Q: The target is the Splicing factor Cactin C-terminal domain-containing protein: MLRQHYGWEEKYRPRKPRFFNRVRTCYFWNKYNQTHYDHDNPPPKIVQGYKFNIFYPDLIDKTKTPTWTLEPSDTPDTIIVRFHAGPPYEDVAFKVLNREWHLERFRGFRNVFDRGIMQLYFSFKKYCYRR

The starting binder is a nanobody, numbered sequentially along its chain: EVQLVESGGGLVQAGGSLGLSCSASGLTVSTSDSGWYRQAPGKQREFVARISSDGDLEYADTVKGRFTISRDNAKNTVYLQMNSLKPEDTAVYYCSSVASRIKAYWGQGTLVTVSS

A model of the two together, with the target as the first chain:
């Protein structure tokens, strides 16, 4: 990964933000598993999405909202989510599964910056059957 | 269905040049972030070059000054011009694009072999 240079780094020492991230999971109920597992003996869980919470309490310009971008990863089954906030914070990046996202709020999508916390929550299309 | 198809790979002598193409269907390169990646045998896939939807360019340090990424929006195609090739550039080259569908798409790859 290429080293980033920040135009502001001479004035403010760059630092990594704190974060608290979670993985969304669900039971994998495909046709095979429906005949071999039940509610008492469920199949393995699979990754169904992510919740990112990145803390930016000391942003120099509090009027600017952090953003994120997607970049291809070193494997085709993963993708990189990179968060960009500005001084004094370095970019942070996370590897996630390379699957299409649900972008509807009723499916749990959240893309909000509030009180210093950047929240990006999403679920993947077509991985889980409903229970 | 999204497809990315690489072409232009082959055998070339060290110091030579080769142009790669990535023809896209099912997505629009002008509104996508597209790039080239490569993988040598036994190594991890590594970044080579990227062109954003806004036209911003990025290159790996190992190829700066030798490789040029570009695109032709009318042909829906992304290009990688590789000059001053070295044996260390030998790899399978992959095209990738990230579109508004929040997923990265990959081609099948095209082999480039640089002989000494």
């Amino acid at each position: 990964m290429l080293r980033q240079h920040y135009g502001w780094e001479e004035k403010y020492r760059p630092r990594k933000p704190r974060f608290f991230n979670r993985v969304r999971t669900c039971y994998f109920w495909n046709k095979y598993n429906q005949t071999h597992y039940d509610h008492d003996n469920p199949p393995p869980k699979i990754v169904q999405g992510y919740k990112f919470n990145i803390f930016y309490p000391d942003l120099i310009d509090k009027t600017k909202t952090p953003t994120w971008t997607l970049e291809p990863s070193d494997t085709p089954d993963t993708i990189i989510v990179r968060f960009h906030a500005g001084p004094p914070y370095e970019d942070v990046a996370f590897k996630v599964l390379n699957r299409e996202w649900h972008l509807e709020r009723f499916r749990g999508f959240r893309n909000v910056f509030d009180r210093g916390i950047m929240q990006l929550y999403f679920s993947f299309k077509k991985y889980c059957y409903r229970r | 269905e999204v497809q990315l198809v690489e072409s232009g790979g082959g055998l070339v002598q060290a110091g030579g040049s080769l142009g790669l193409s990535c023809s896209a269907s099912g997505l629009t390169v002008s509104t996508s972030d597209s790039g080239w990646y490569r993988q040598a045998p036994g190594k991890q896939r590594e970044f080579v070059a990227r062109i954003s939807s806004d036209g911003d360019l990025e290159y790996a340090d190992t190829v700066k000054g030798r490789f040029t990424i570009s695109r032709d929006n009318a042909k829906n195609t992304v290009y990688l011009q590789m000059n001053s090739l070295k044996p260390e550039d030998t790899a399978v080259y992959y095209c990738s694009s990230v579109a508004s569908r929040i997923k990265a798409y990959w081609g099948q790859g095209t082999l480039v072999t640089v002989s000494s």

A: All structures and all effects on binding are computed rather than measured.

Q: The first round changes the binder's serine 96 to aspartate and alanine 104 to serine, both in CDR3. Does predicted binding match, exceed or fall short of the start?

A: It falls far short, so the start remains the running best. Originally both residues rest against target Pro72, and Ala104 also meets target Ile79 and makes a backbone hydrogen bond to Asn98. The variant cannot be placed reliably. Added polarity may suit this nonpolar patch poorly, but neither substitution is tested alone.

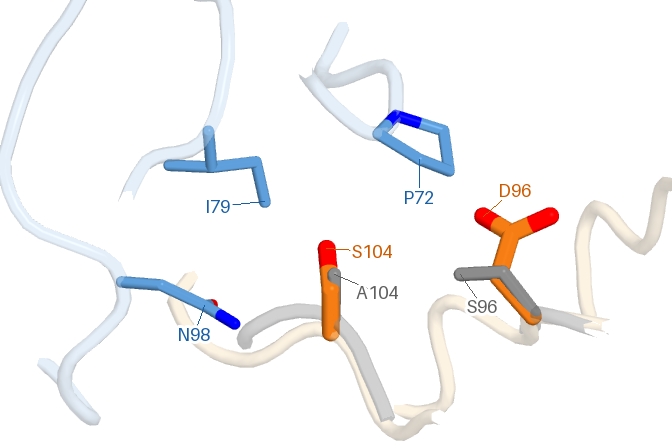
Serine 96 to aspartate and alanine 104 to serine are overlaid on the earlier pose, with old side chains gray, new ones orange, and target Pro72, Ile79 and Asn98 blue. In every panel, a dashed line is a polar contact in that particular model; the text follows the consensus of the predictions, so the two can differ.

Q: Do isoleucine 102 to tyrosine and lysine 103 to glutamine, in CDR3, bring a gain in affinity?

A: No, predicted affinity is about the same, and neither is kept. Ile102 only grazes the target, whereas Tyr102 lies against its Trp68, Leu70, Trp101 and Leu103, with a backbone hydrogen bond to Trp101. Gln103 keeps target Asn98 and trades Glu100 for Arg99, while binder Arg101 picks up Glu100. The broader contact brings no evident benefit.

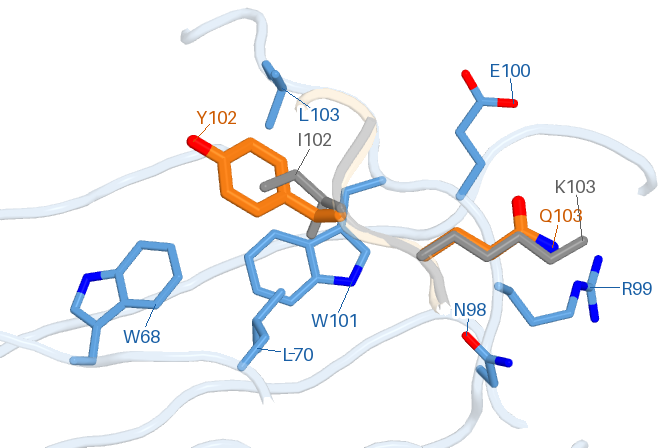
Isoleucine 102 to tyrosine and lysine 103 to glutamine appear with target Trp68, Leu70, Asn98 and Trp101.

Q: Does serine 52 to tyrosine, in CDR2, enhance binding?

A: Yes, predicted binding improves greatly, making this the running best. Neither residue touches the target steadily, and binder Arg50 loses its salt bridge to target Glu71, so the contacts do not explain the gain.

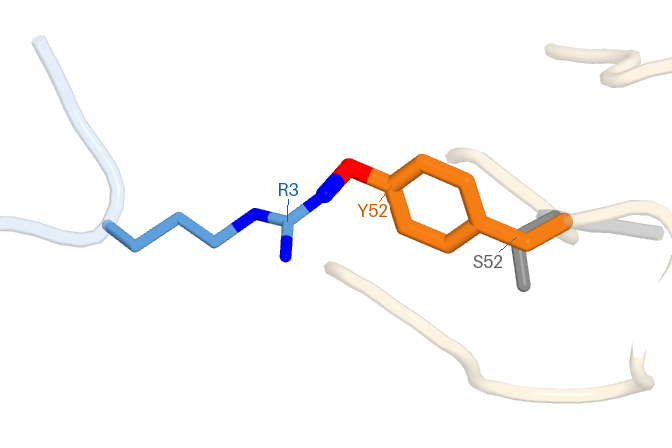
Serine 52 to tyrosine appears with target Arg3.

Q: How do aspartate 33 to threonine, in CDR1, and arginine 101 to glycine, in CDR3, compare with the running best?

A: Modelled binding falls far short, and both are dropped. Position 33 still skims target Leu70, and Gly101 brushes target Trp101 where arginine had no steady partner. Binder Arg50 regains its salt bridge, but Ala104 leaves target Pro72. Glycine may loosen the loop, though its share of the loss is unknown.

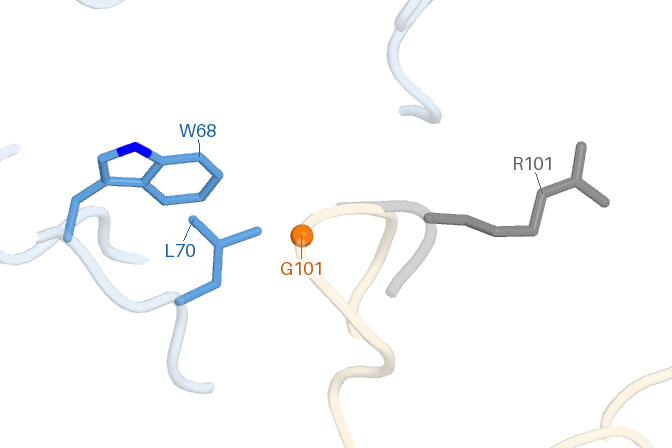
Arginine 101 to glycine appears with target Trp68 and Leu70, the old binder overlaid on the new pose.

Q: Is there an affinity gain from arginine 101 to methionine with lysine 103 to alanine?

A: No, computed affinity drops, so the running best stands. Met101 reaches target Trp68 and Leu103, and position 103 adds target Arg99. However, binder Arg45 and Ser96 lose target Asp74 and Pro72, respectively. Removing positive charges near target Glu100 may also cost something.

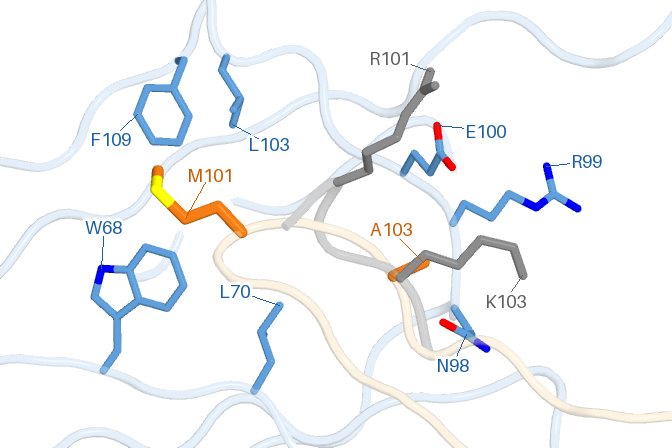
Arginine 101 to methionine and lysine 103 to alanine appear with target Trp68, Arg99, Glu100 and Leu103.

Q: Does glutamate 58 to lysine, in CDR2, strengthen binding?

A: No, predicted binding is essentially unaltered, and glutamate stays. Glu58 has no steady contact in the running best and lysine merely brushes target Leu2, so the charge reversal is probably too peripheral to matter.

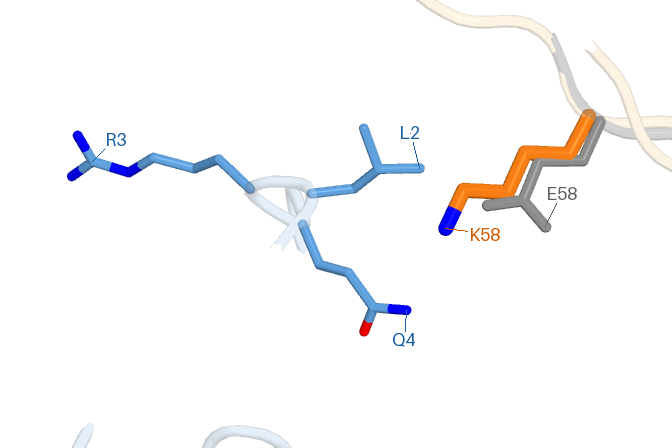
Glutamate 58 to lysine appears with target Leu2, Arg3 and Gln4.

Q: Where does aspartate 33 to threonine with leucine 57 to threonine stand against the running best?

A: Its predicted binding falls short, and it is set aside. Thr33 meets target Glu71, where aspartate only skimmed Leu70, while position 57 in CDR2 stays out of steady contact. Binder Arg50 regains its salt bridge but nears the like-charged target Arg82, and binder Tyr105 loses a hydrogen bond to target Glu100. Either drawback could contribute.

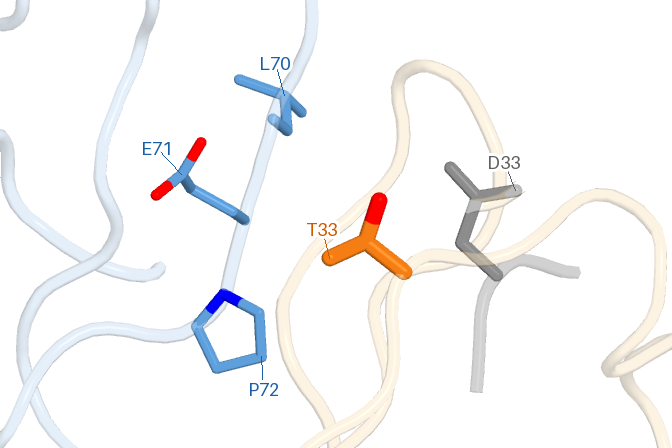
Aspartate 33 to threonine appears with target Leu70, Glu71 and Pro72.

Q: Do isoleucine 102 to lysine and tyrosine 105 to phenylalanine, in CDR3, raise affinity?

A: Yes, predicted affinity improves, and both join the running best. Lys102 settles against target Trp101, which isoleucine only grazed, while Phe105 gives up the hydrogen bond to target Glu100. Lysine's long, positively tipped chain may suit the aromatic ring, although this round cannot separate the substitutions.

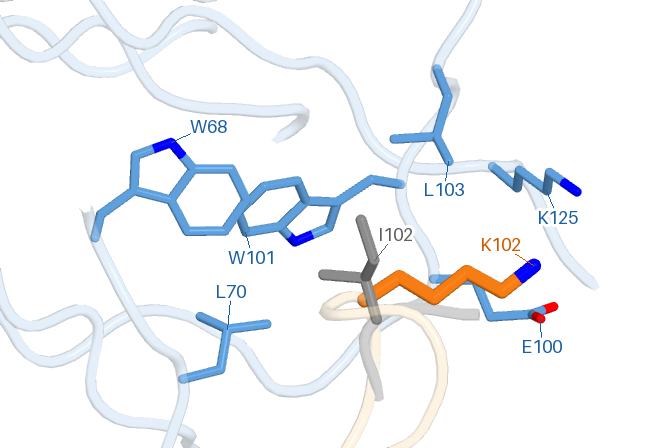
Isoleucine 102 to lysine appears with target Leu70, Glu100, Trp101 and Leu103.

Q: Is binding enhanced by tyrosine 52 to asparagine with alanine 104 to valine?

A: No, modelled binding is much weaker, and neither is kept. Position 52 still lacks a steady partner, and Val104 preserves alanine's contacts. Binder Arg45 and Val98 lose target Pro76 and Pro72, respectively. Bulkier valine may nudge its neighbours, or losing Tyr52 may matter indirectly.

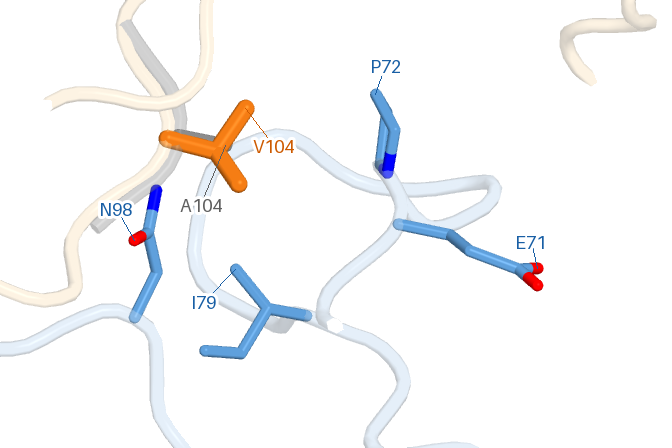
Alanine 104 to valine appears with target Pro72, Ile79 and Asn98.

Q: Do aspartate 33 to tyrosine and lysine 102 to asparagine match, exceed or trail the running best?

A: They trail it badly in predicted binding and are dropped. Tyr33 spreads over target Leu70, Glu71 and Pro72, Asn102 touches target Leu70 as well as Trp101, and binder Lys103 gains target Asn98 and Arg99. These additions do not explain the decline, which may reflect the loss of lysine's reach or charge.

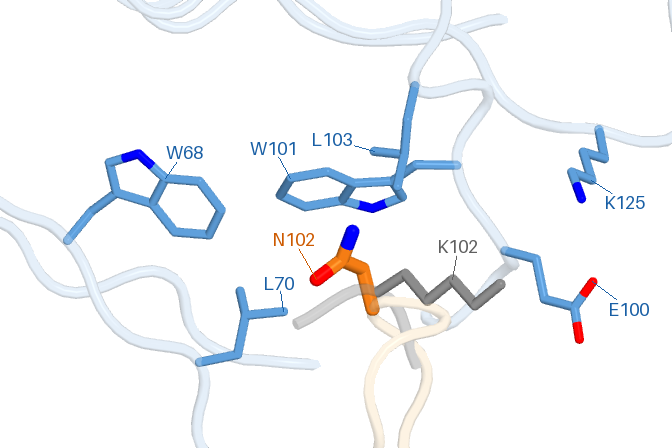
Lysine 102 to asparagine appears with target Leu70, Trp101 and Leu103.

Q: Does tyrosine 52 to leucine with arginine 101 to serine increase affinity?

A: Yes, computed affinity improves, giving a new running best. Leu52 has no steady contact either. Where arginine brushed target Trp101, Ser101 forms a backbone-to-backbone hydrogen bond with it and rests against Glu100. The pose shifts: binder Lys102 gains target Leu103 and Lys103 gains Asn98 and Arg99, while binder Arg45 and Trp106 leave target Pro76 and Ala104 leaves Pro72. The loop may sit better this way, but neither substitution can take sole credit.

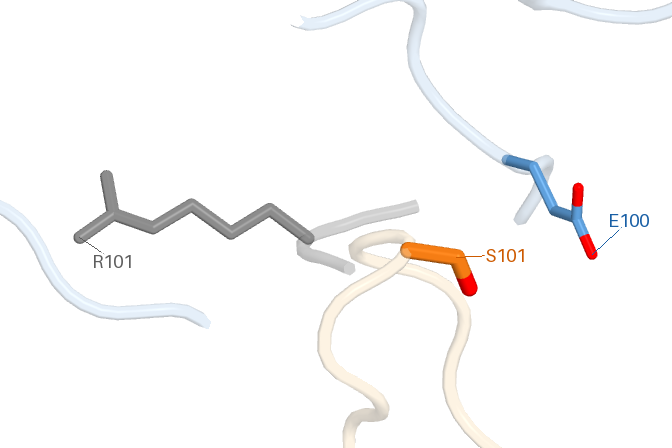
Arginine 101 to serine appears with target Glu100, the old binder overlaid on the new pose.

Q: Does lysine 102 to valine enhance binding?

A: No, it sharply reduces predicted binding, so lysine stays. Valine keeps target Leu70 and Trp101 but misses Leu103, and binder Ser101 loses its backbone bond. Binder Ala104 and Trp106 recover their proline contacts without making up the difference. A short, branched, uncharged side chain seems a poor replacement here.

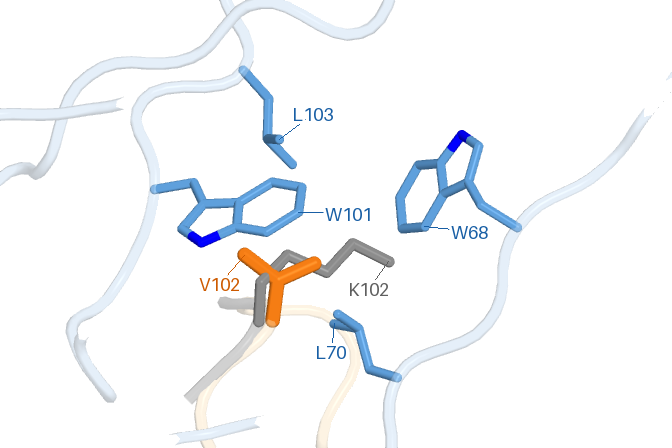
Lysine 102 to valine appears with target Trp68, Leu70, Trp101 and Leu103.

Q: How does lysine 103 to phenylalanine compare with the running best?

A: Its expected binding falls short, and it is not kept. Both residues meet target Asn98, Arg99 and Glu100, and binder Trp106 regains target Pro76. This polar stretch, with its acidic Glu100, probably suits lysine better than a nonpolar ring.

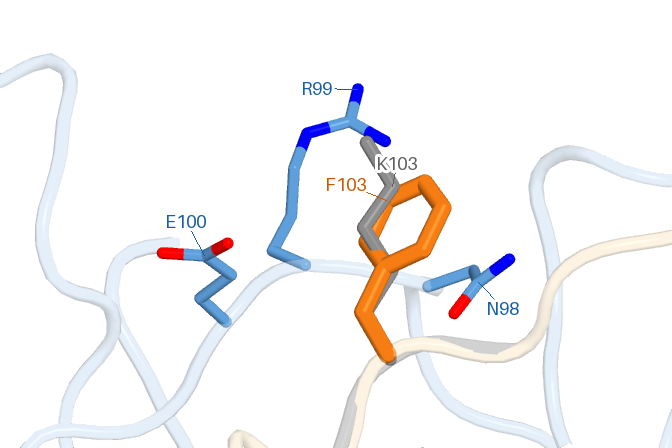
Lysine 103 to phenylalanine appears with target Asn98, Arg99 and Glu100.

Q: Is affinity gained with lysine 102 to leucine and lysine 103 to serine?

A: No, predicted affinity falls steeply, and both lysines stay. Together they span target Leu70, Asn98 through Trp101, and Leu103. The variant has no dependable placement, so its contacts are unknown, though the result fits the losses from replacing each lysine alone.

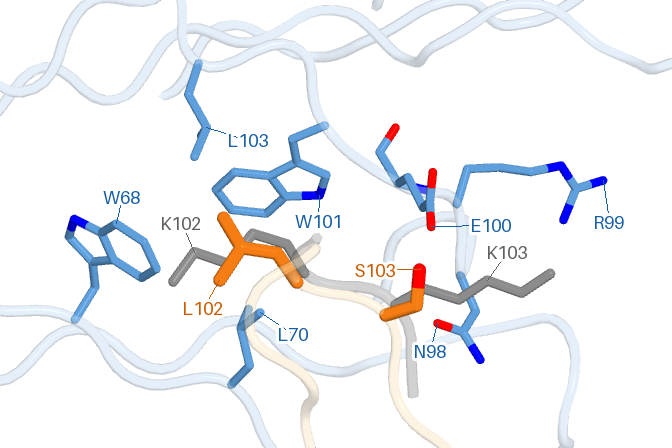
Lysine 102 to leucine and lysine 103 to serine appear with target Leu70, Asn98, Glu100 and Trp101.

Q: Do serine 101 to glutamine and alanine 104 to asparagine improve binding?

A: No, modelled binding weakens, and the running best holds. Gln101 keeps serine's contacts, and Asn104 keeps alanine's while adding target Pro72. Binder Ser96 loses that proline, however, and Lys102 loses target Leu103. The larger side chains may unsettle the loop.

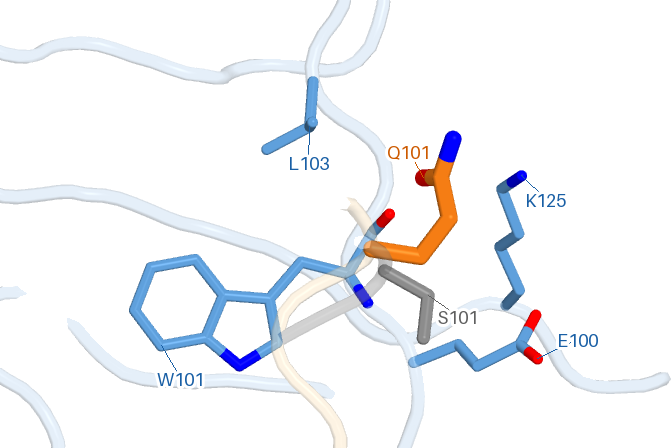
Serine 101 to glutamine appears with target Glu100, Trp101 and Leu103.

Q: Does serine 101 to glycine retain, exceed or fall short of the running best's binding?

A: It is predicted to fall short, so serine stays. Glycine keeps the backbone bond to target Trp101 but loses Glu100. Binder Lys102 slips off target Leu103, while Ala104 and Trp106 regain their proline contacts. Serine's side chain may help position the loop.

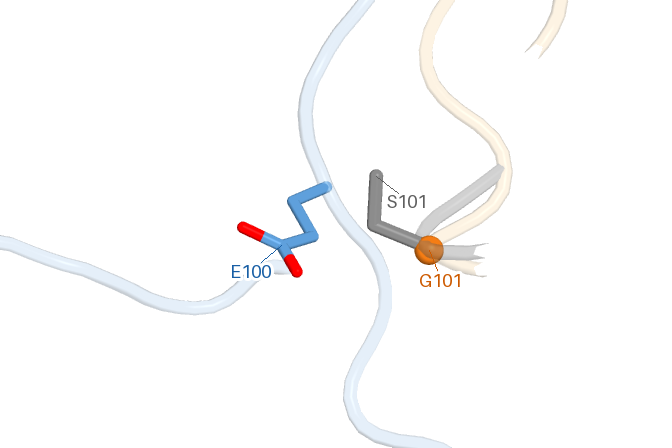
Serine 101 to glycine appears with target Glu100.

Q: Does serine 96 to tyrosine with serine 101 to glycine raise affinity?

A: No, computed affinity decreases, and neither is kept. Tyr96 touches target Pro72 as serine did, while the contacts of position 101 with target Glu100 and of Lys102 with target Leu103 vanish again. Tyrosine evidently does not rescue the glycine variant.

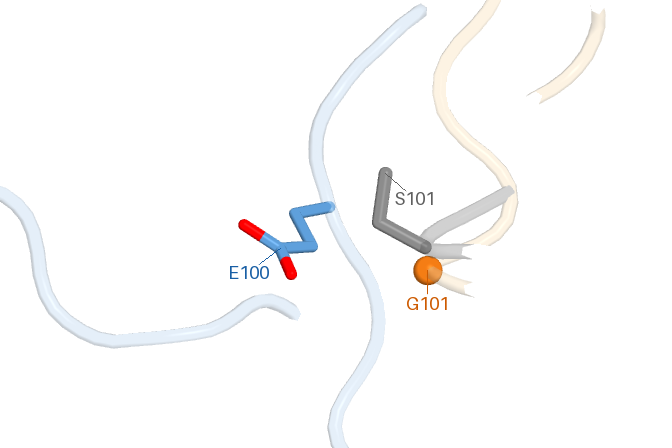
Serine 101 to glycine is shown with target Glu100.

Q: Which design is best overall?

A: The one carrying serine 52 to leucine, arginine 101 to serine, isoleucine 102 to lysine and tyrosine 105 to phenylalanine. It is predicted to bind far better than the start, with a confidently modelled interface.

Its sequence is: EVQLVESGGGLVQAGGSLGLSCSASGLTVSTSDSGWYRQAPGKQREFVARILSDGDLEYADTVKGRFTISRDNAKNTVYLQMNSLKPEDTAVYYCSSVASSKKAFWGQGTLVTVSS

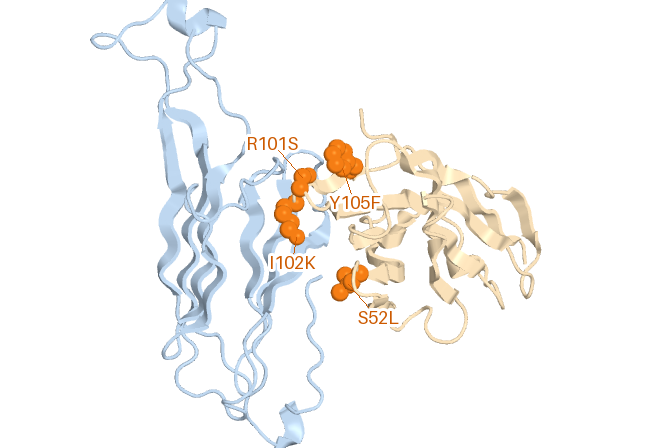
The whole complex shows the target in pale blue and the binder in pale orange, with side chains that differ from the start as orange spheres.

Q: What does this target want from a binder?

A: The predictions favor an interface carried mainly by CDR3. Binder Val98 and Ala104, with Ser96 and framework Tyr37 and Trp106, cover the target's nonpolar Leu70, Pro72 and Ile79, while binder Arg50 hydrogen-bonds to the Leu70 backbone. Along the target loop, they favor a small serine at 101 pairing backbones with Trp101, a long lysine at 102 reaching Trp101 and Leu103, and another lysine at 103 beside Glu100. Tyrosine or leucine at binder position 52 also fares well, for reasons the contacts do not reveal.

Single substitutions argue against glycine at 101, valine at 102 and phenylalanine at 103. Paired ones suggest, less firmly, keeping Asp33, Ser96 and the small Ala104. Extra contacts alone are a poor guide, since the predictions favor preserving the fit of the binder's Ser101, Lys102 and Lys103.